# Designing a minibinder against an ArsR/SmtB family regulator

The target is a metalloregulator ArsR/SmtB family transcription factor from Gemmatimonadota.

Target sequence: MKKISRVFKALSDDTRLTIMGLVFRHGHLCVCETERILGISQSKASRHLRYLRDSGVLEDEREGLIINYRLPRDQNDELSTILAMLRELLAGRPIPDSGSVLVQMRAEREAA

Starting binder: DELLAEEAEDLPDLPDDPADREIVLAFGRLLLRAFESGDRRAMRRAAARLREGQKQSKMSPEEFLIDVFRVFRRLLDRRRRRRRRRRRR

Modelled complex:
């Protein structure tokens, strides 16, 4: 109930909608990838990602020294419905060209 | 529902342009009806209609989507308060 209202409040922001589009496309996103792709500061990227996590639309997961943000593995029916709607809604929305940047950044981390 | 129509008129962050306001309200109601049906396919169909409907507005895609979500959220919250007062069964 109140969780659904908080979800839509979190989604009522252009930057956070763009982040959701990137997560749908690429599976997960960390703070550094977010700041690089969106051209925003690390602190702003971190706050947006935490806001989405605190609302329940993303969850964080540690991968070595990096915290990745992804769709929740366990979704109740209401959240699953909202995320399916959002995926459909964002499918036609332009998002920043991010594929090559993410491939490069992730390759650099693996080589280190 | 007449309460939904009256509630929509009290939303202060709606677009100033009457045509854009009407579109945002209509799609907020559409999304609410689809969501409350409990049918995921209905929600996806509503989202697709919303995406097409945005093309009829002069609002930016960002403004349109955010305003529709605000309408949806407020209508949902008010409908759920009504249900609690009626003791859902």
């Amino acid at each position: 109930m109140k969780k659904i209202s908080r979800v839509f409040k979190a989604l009522s922001d252009d930057t956070r909608l763009t982040i959701m589009g990137l997560v749908f496309r690429h599976g997960h996103l960390c703070v550094c990838e977010t700041e690089r792709i969106l051209g925003i500061s690390q602190s702003k990227a971190s706050r947006h990602l935490r806001y989405l996590r605190d609302s329940g639309v993303l969850e964080d997961e540690r991968e070595g020294l990096i915290i990745n943000y992804r769709l929740p593995r366990d979704q109740n029916d209401e959240l699953s419905t909202i995320l399916a709607m959002l995926r459909e809604l964002l499918a036609g929305r332009p998002i920043p060209d991010s594929g090559s940047v993410l491939v490069q950044m992730r390759a650099e981390r693996e080589a280190a | 529902d007449e309460l939904l129509a009256e509630e929509a008129e009290d939303l202060p962050d709606l677009p100033d342009d009457p045509a854009d306001r009407e579109i945002v309200l209509a799609f907020g109601r559409l999304l609410l009806r689809a969501f409350e049906s409990g049918d995921r396919r209905a929600m996806r169909r509503a989202a697709a209609r919303l995406r097409e409907g945005q093309k009829q507005s002069k609002m930016s895609p960002e403004e349109f989507l955010i305003d529709v979500f605000r309408v949806f959220r407020r209508l949902l919250d008010r409908r759920r308060r009504r249900r609690r007062r009626r003791r859902r069964r």

All complexes here are computer models, and the binding outcomes are predicted from them rather than measured.

## 1. F35M, R40M and A48E

With F35M, R40M and A48E in the starting binder, predicted affinity falls sharply. Originally, F35 rests against target I4, E78 and I82, R40 hydrogen-bonds to target S80, and A48 touches target E88. A glutamate beside E88 could be repelled, but the variant cannot be placed reliably, so the cause stays open. The start remains the working design.

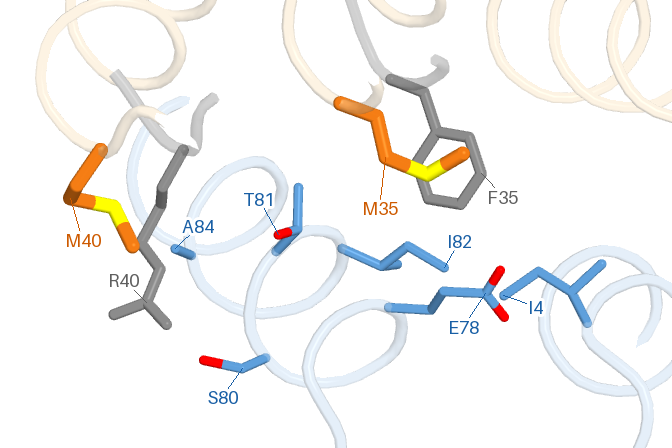
F35M and R40M near target I4, E78, S80 and I82, with old side chains gray, new ones orange and target residues blue. Dashes in these pictures mark polar contacts in a single prediction; a bond that most other predictions lack is treated as absent in the text.

## 2. L31F, M43F and R73N

Combining L31F, M43F and R73N makes predicted affinity rise sharply. Binder L31 only grazes target M85, whereas F31 meets both F8 and M85. Binder position 43 keeps target T81 and trades M85 for I4, F8, E78 and I82. Binder N73 gives up arginine's contact with target F8 but hydrogen-bonds to the S5 side chain and backbone.

The binder also shifts, and its R40 exchanges target S80 for a salt bridge with D77. The new rings plausibly fill the hydrophobic surface better, though no substitution can be credited alone. All three enter the working design.

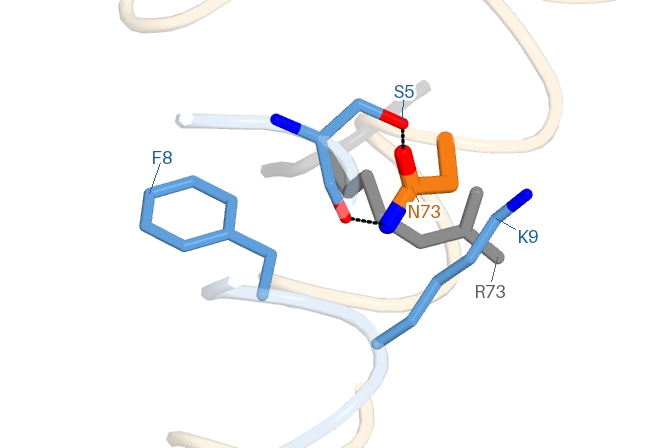
R73N beside target S5, F8 and K9.

## 3. R51E

R51E brings a steep fall in predicted affinity. The binder's arginine forms a salt bridge with target E88 and leans on L89. Glutamate still touches L89 but sets a negative charge beside E88, probably turning attraction into repulsion.

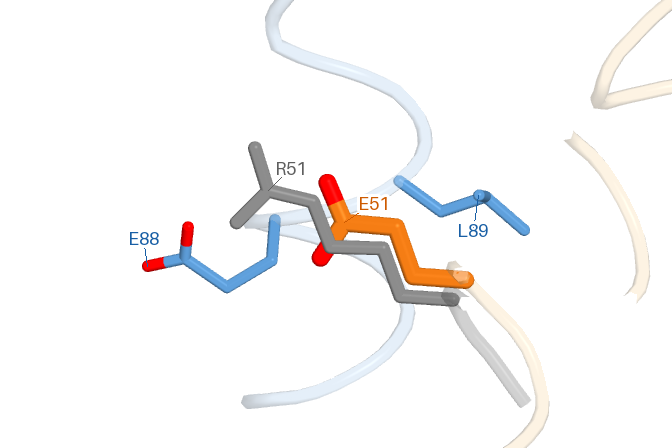
R51E next to target E88 and L89.

## 4. F35L, R51M and F72M

This variant carries F35L, R51M and F72M, and predicted affinity falls a long way. Binder M51 loses the salt bridge but reaches target M85. Binder L35 trades target M1 for F8 and E78, while M72 keeps target F8 and lets go of I4 and S5. The hydrogen bonds from binder N73 also disappear. Removing two rings may loosen the hold on the target's first helix, but the effects cannot be separated.

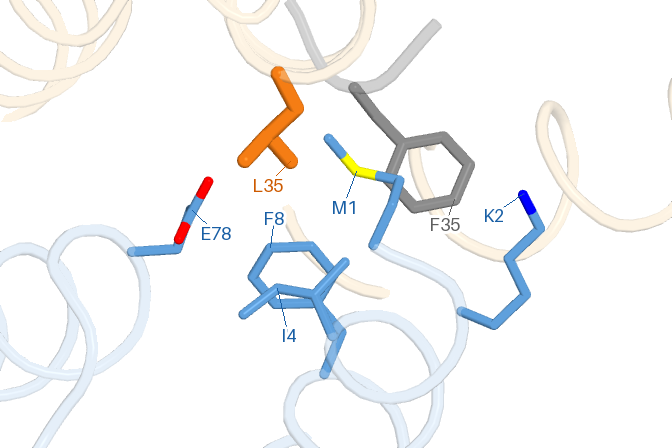
F35L among target M1, I4, F8 and E78.

## 5. R51I

With R51I alone, predicted affinity rises, and the substitution joins the working design. Isoleucine gives up the salt bridge with target E88, yet still touches E88 and L89 and adds M85. Binder Q54 also reaches target L89. Covering this largely nonpolar patch seems worth more than the charge pair. Methionine touches the same residues in variant 4, which hints that the other substitutions contribute to that loss.

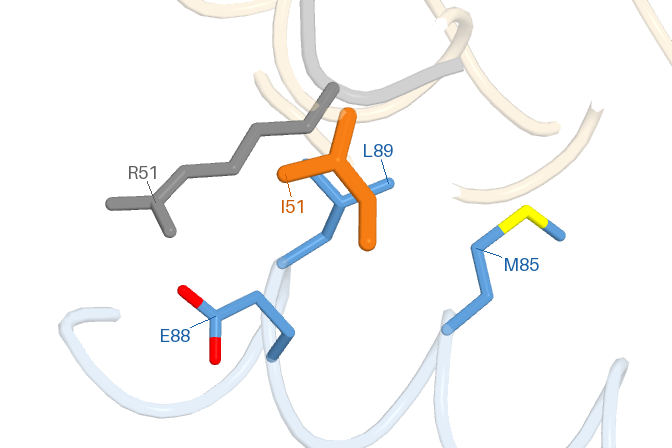
R51I against target M85, E88 and L89.

## 6. R40M, E62I and L65M

Together, R40M, E62I and L65M produce a large fall in predicted affinity. Binder R40 and E62 form salt bridges with target D77 and R93 respectively, and their nonpolar replacements touch those partners without balancing their charges. Binder position 65 moves off target L17 toward M85 and L86. Any of these changes could be responsible.

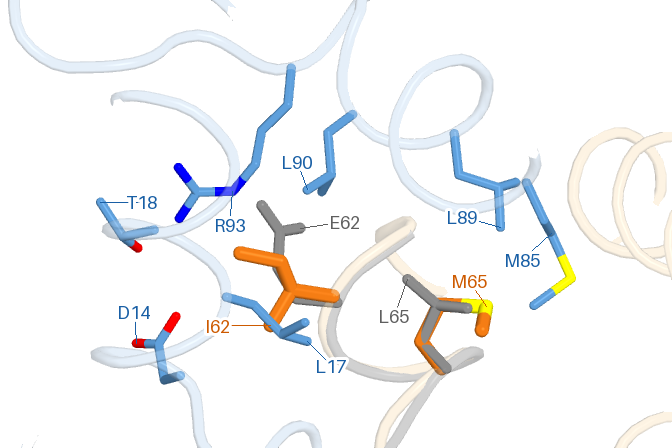
E62I and L65M with target D14, L17, M85, L89 and R93.

## 7. L65M

L65M by itself is enough for predicted affinity to fall heavily. Methionine retains leucine's contacts with target L17 and L89 and adds L86 and L90, but binder F69 loses target L86. The longer, more flexible chain may disturb its neighbor's fit. This substitution could account for much of the loss in variant 6.

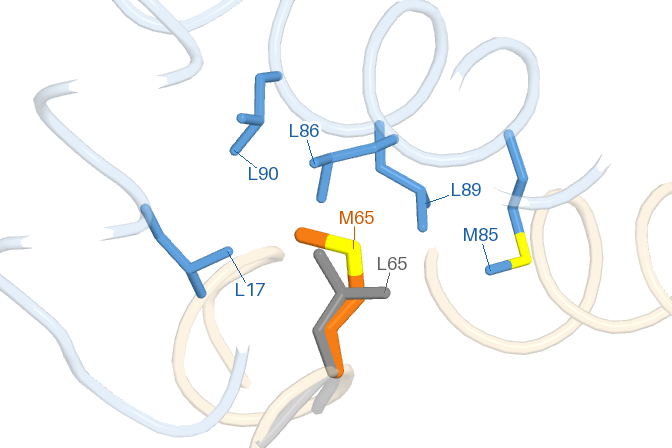
L65M amid target L17, L86, L89 and L90.

## 8. R40P

R40P leaves predicted affinity essentially unchanged. Proline still touches target D77, without the salt bridge, which suggests that this charge pair adds little. The working design keeps R40.

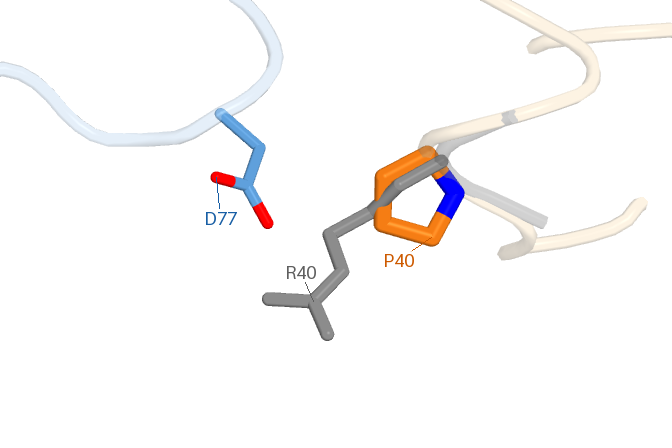
R40P beside target D77.

## 9. L76A

After L76A, predicted affinity holds about level. The binder's leucine only brushes target I4 and S5, so there is probably little to lose. Alanine meets target M1 instead, as do binder L32, F35 and E36, with no evident benefit. The substitution is not carried forward.

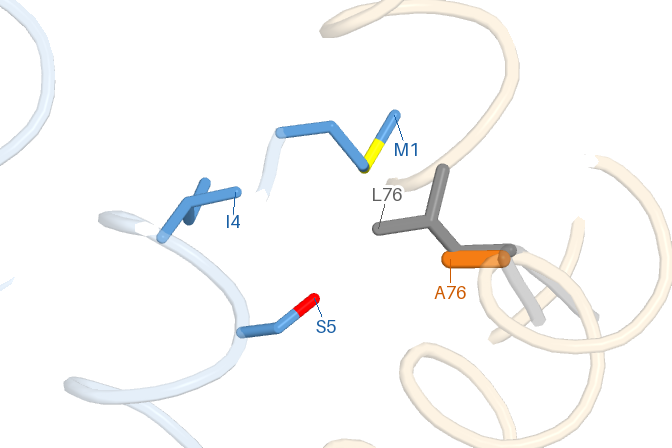
L76A near target M1, I4 and S5.

## 10. L50F

The substitution L50F makes predicted affinity fall. The ring keeps leucine's contact with target M85 and extends to L89, but binder F31 loses target F8, and binder E62 loses target L90. Extra bulk here may nudge other side chains out of place.

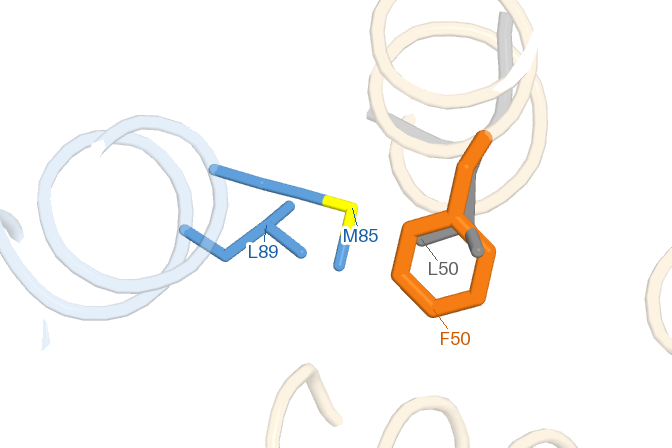
L50F facing target M85 and L89.

## 11. F69L

With F69L, predicted affinity falls steeply. The binder's phenylalanine spans target F8 and L11 on one helix and M85 and L86 on another. Leucine reaches only F8 and L11, so it appears too small to bridge the two helices, despite being hydrophobic.

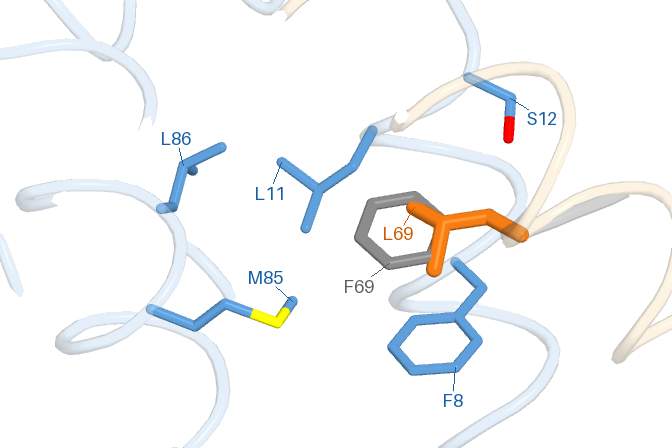
F69L among target F8, L11, M85 and L86.

## 12. I66Y

I66Y causes a large fall in predicted affinity. Isoleucine lies along target S12, D13, D14 and L17, where a loop runs into a helix. Tyrosine keeps only S12 and D13, and binder N73 loses its hold on target S5. The ring probably fits this corner poorly and displaces the binder's helix.

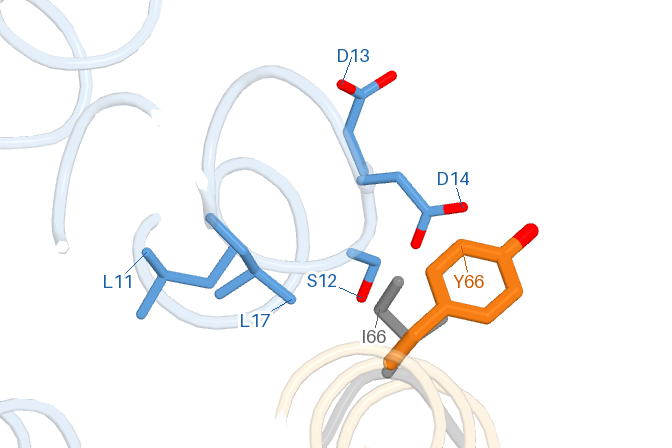
I66Y alongside target S12, D13, D14 and L17.

## 13. R44L, E62Y and L76F

When R44L, E62Y and L76F are combined, predicted affinity falls sharply. Binder position 44 still touches target T81, and F76 settles against target S5. Binder Y62 gains target D14 and T18 but loses the salt bridge with R93. That loss, shared with variant 6, is a reasonable suspect, although neither variant isolates it.

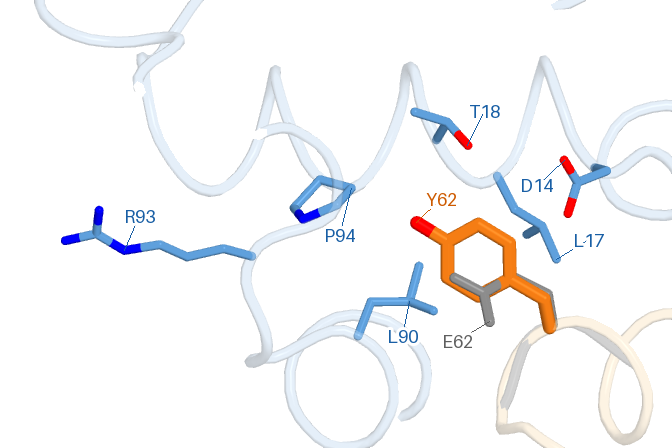
E62Y with target D14, L17, T18, L90 and R93.

## 14. I51D, F69W and N73Y

For I51D, F69W and N73Y together, predicted affinity falls far, and no dependable binding arrangement emerges. The old contacts allow only guesses: aspartate would face target E88, tryptophan might overfill the space between target F8 and M85, and tyrosine might break the hydrogen bond to target S5.

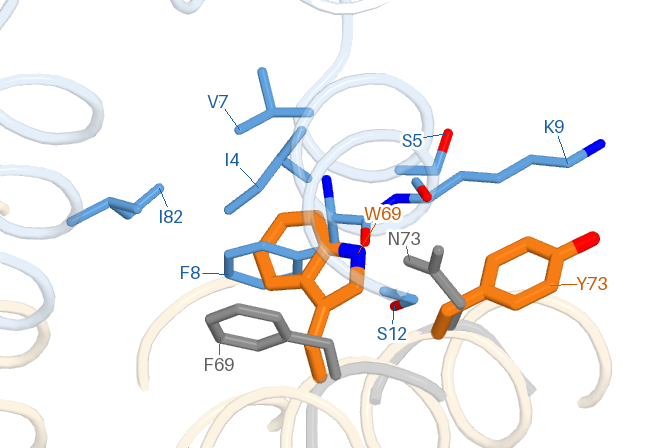
F69W and N73Y, overlaid on the working design's pose, near target S5, F8, K9 and S12.

## 15. F69H

F69H also makes predicted affinity fall steeply. The binder's placement becomes uncertain, so the new contacts are unknown. Histidine is aromatic but smaller and more polar than phenylalanine, and likely suits the oily surface of target F8, L11, M85 and L86 poorly.

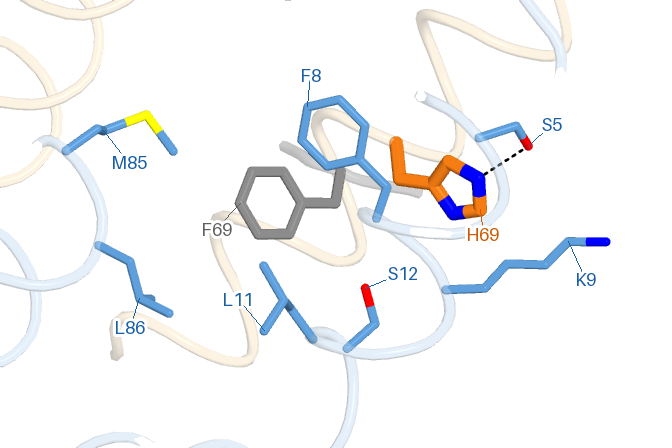
F69H surrounded by target F8, L11, M85 and L86.

## 16. I51Q, L65I and R70H

This variant introduces I51Q, L65I and R70H, and the fall in predicted affinity is large. In the working design, I51 and L65 both touch target L89, and R70 hydrogen-bonds to the target's S12 backbone. Added polarity, altered branching or shorter reach could each hurt, but there is no trustworthy model of the complex to consult.

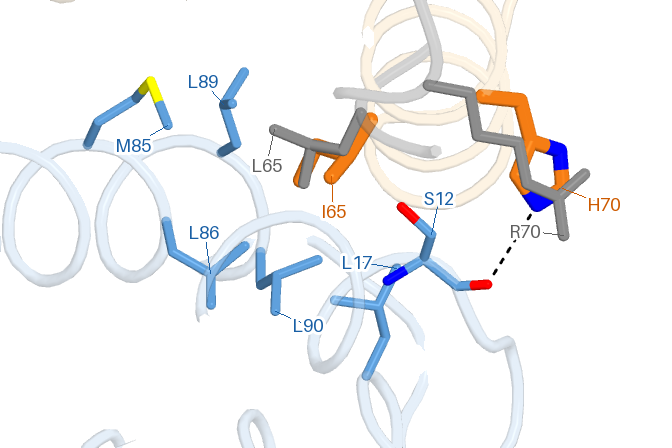
L65I and R70H near target S12, L17 and L89.

## 17. I66H

With I66H, predicted affinity falls heavily. Histidine hydrogen-bonds to target D14 and the S12 backbone, but abandons D13 and L17. As with tyrosine here, binder N73 comes away from target S5. The new hydrogen bonds apparently cannot replace isoleucine's compact nonpolar fit.

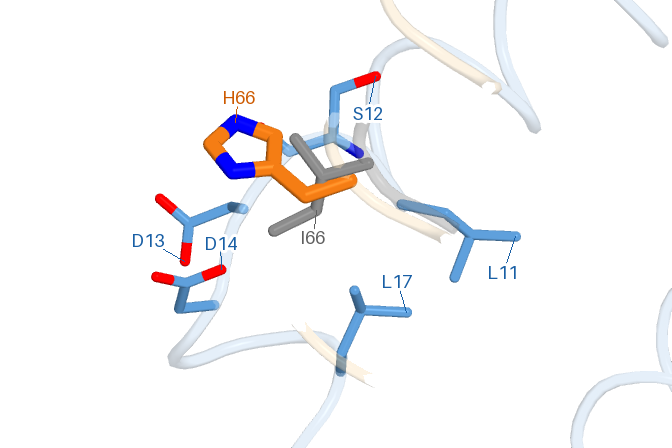
I66H beside target S12, D13, D14 and L17.

## The resulting design

The best design carries L31F, M43F, R51I and N73 from the R73N substitution. Its predicted affinity is far above that of the start, and its interface is modeled with confidence.

Final binder: DELLAEEAEDLPDLPDDPADREIVLAFGRLFLRAFESGDRRAFRRAAARLIEGQKQSKMSPEEFLIDVFRVFNRLLDRRRRRRRRRRRR

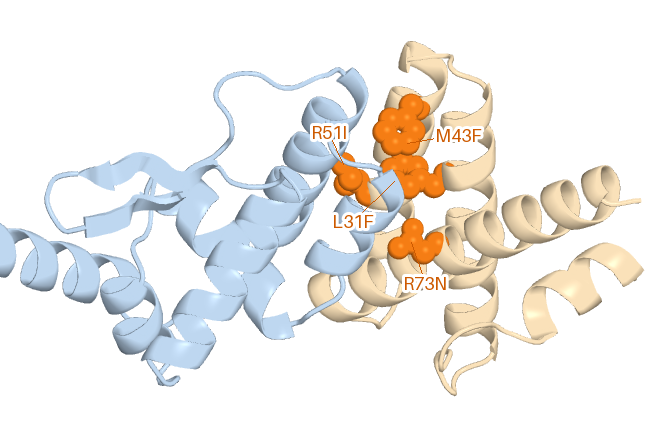
The whole final complex, with the target pale blue, the binder pale orange and the substituted side chains as orange spheres.

## What this target wants from a binder

The predictions favor close hydrophobic coverage of target F8, L11, L17, M85, L86 and L89. On the binder, that means phenylalanine at 69 to span two helices, leucine at 65 and isoleucine at 66 against target L17, and isoleucine at 51 over target M85 and L89. Phenylalanines at 31 and 43 and a hydrogen-bonding asparagine at 73 are favored as a group. Binder E62 may be worth keeping for its salt bridge with target R93, while positions 40 and 76 tolerate the single substitutions tried.

The predictions disfavor a negative charge at binder position 51, rings at 50 or 66, methionine at 65, and a smaller or more polar side chain at 69. A substitution that gains contacts or hydrogen bonds can still lower predicted affinity, so check what the rest of the interface loses.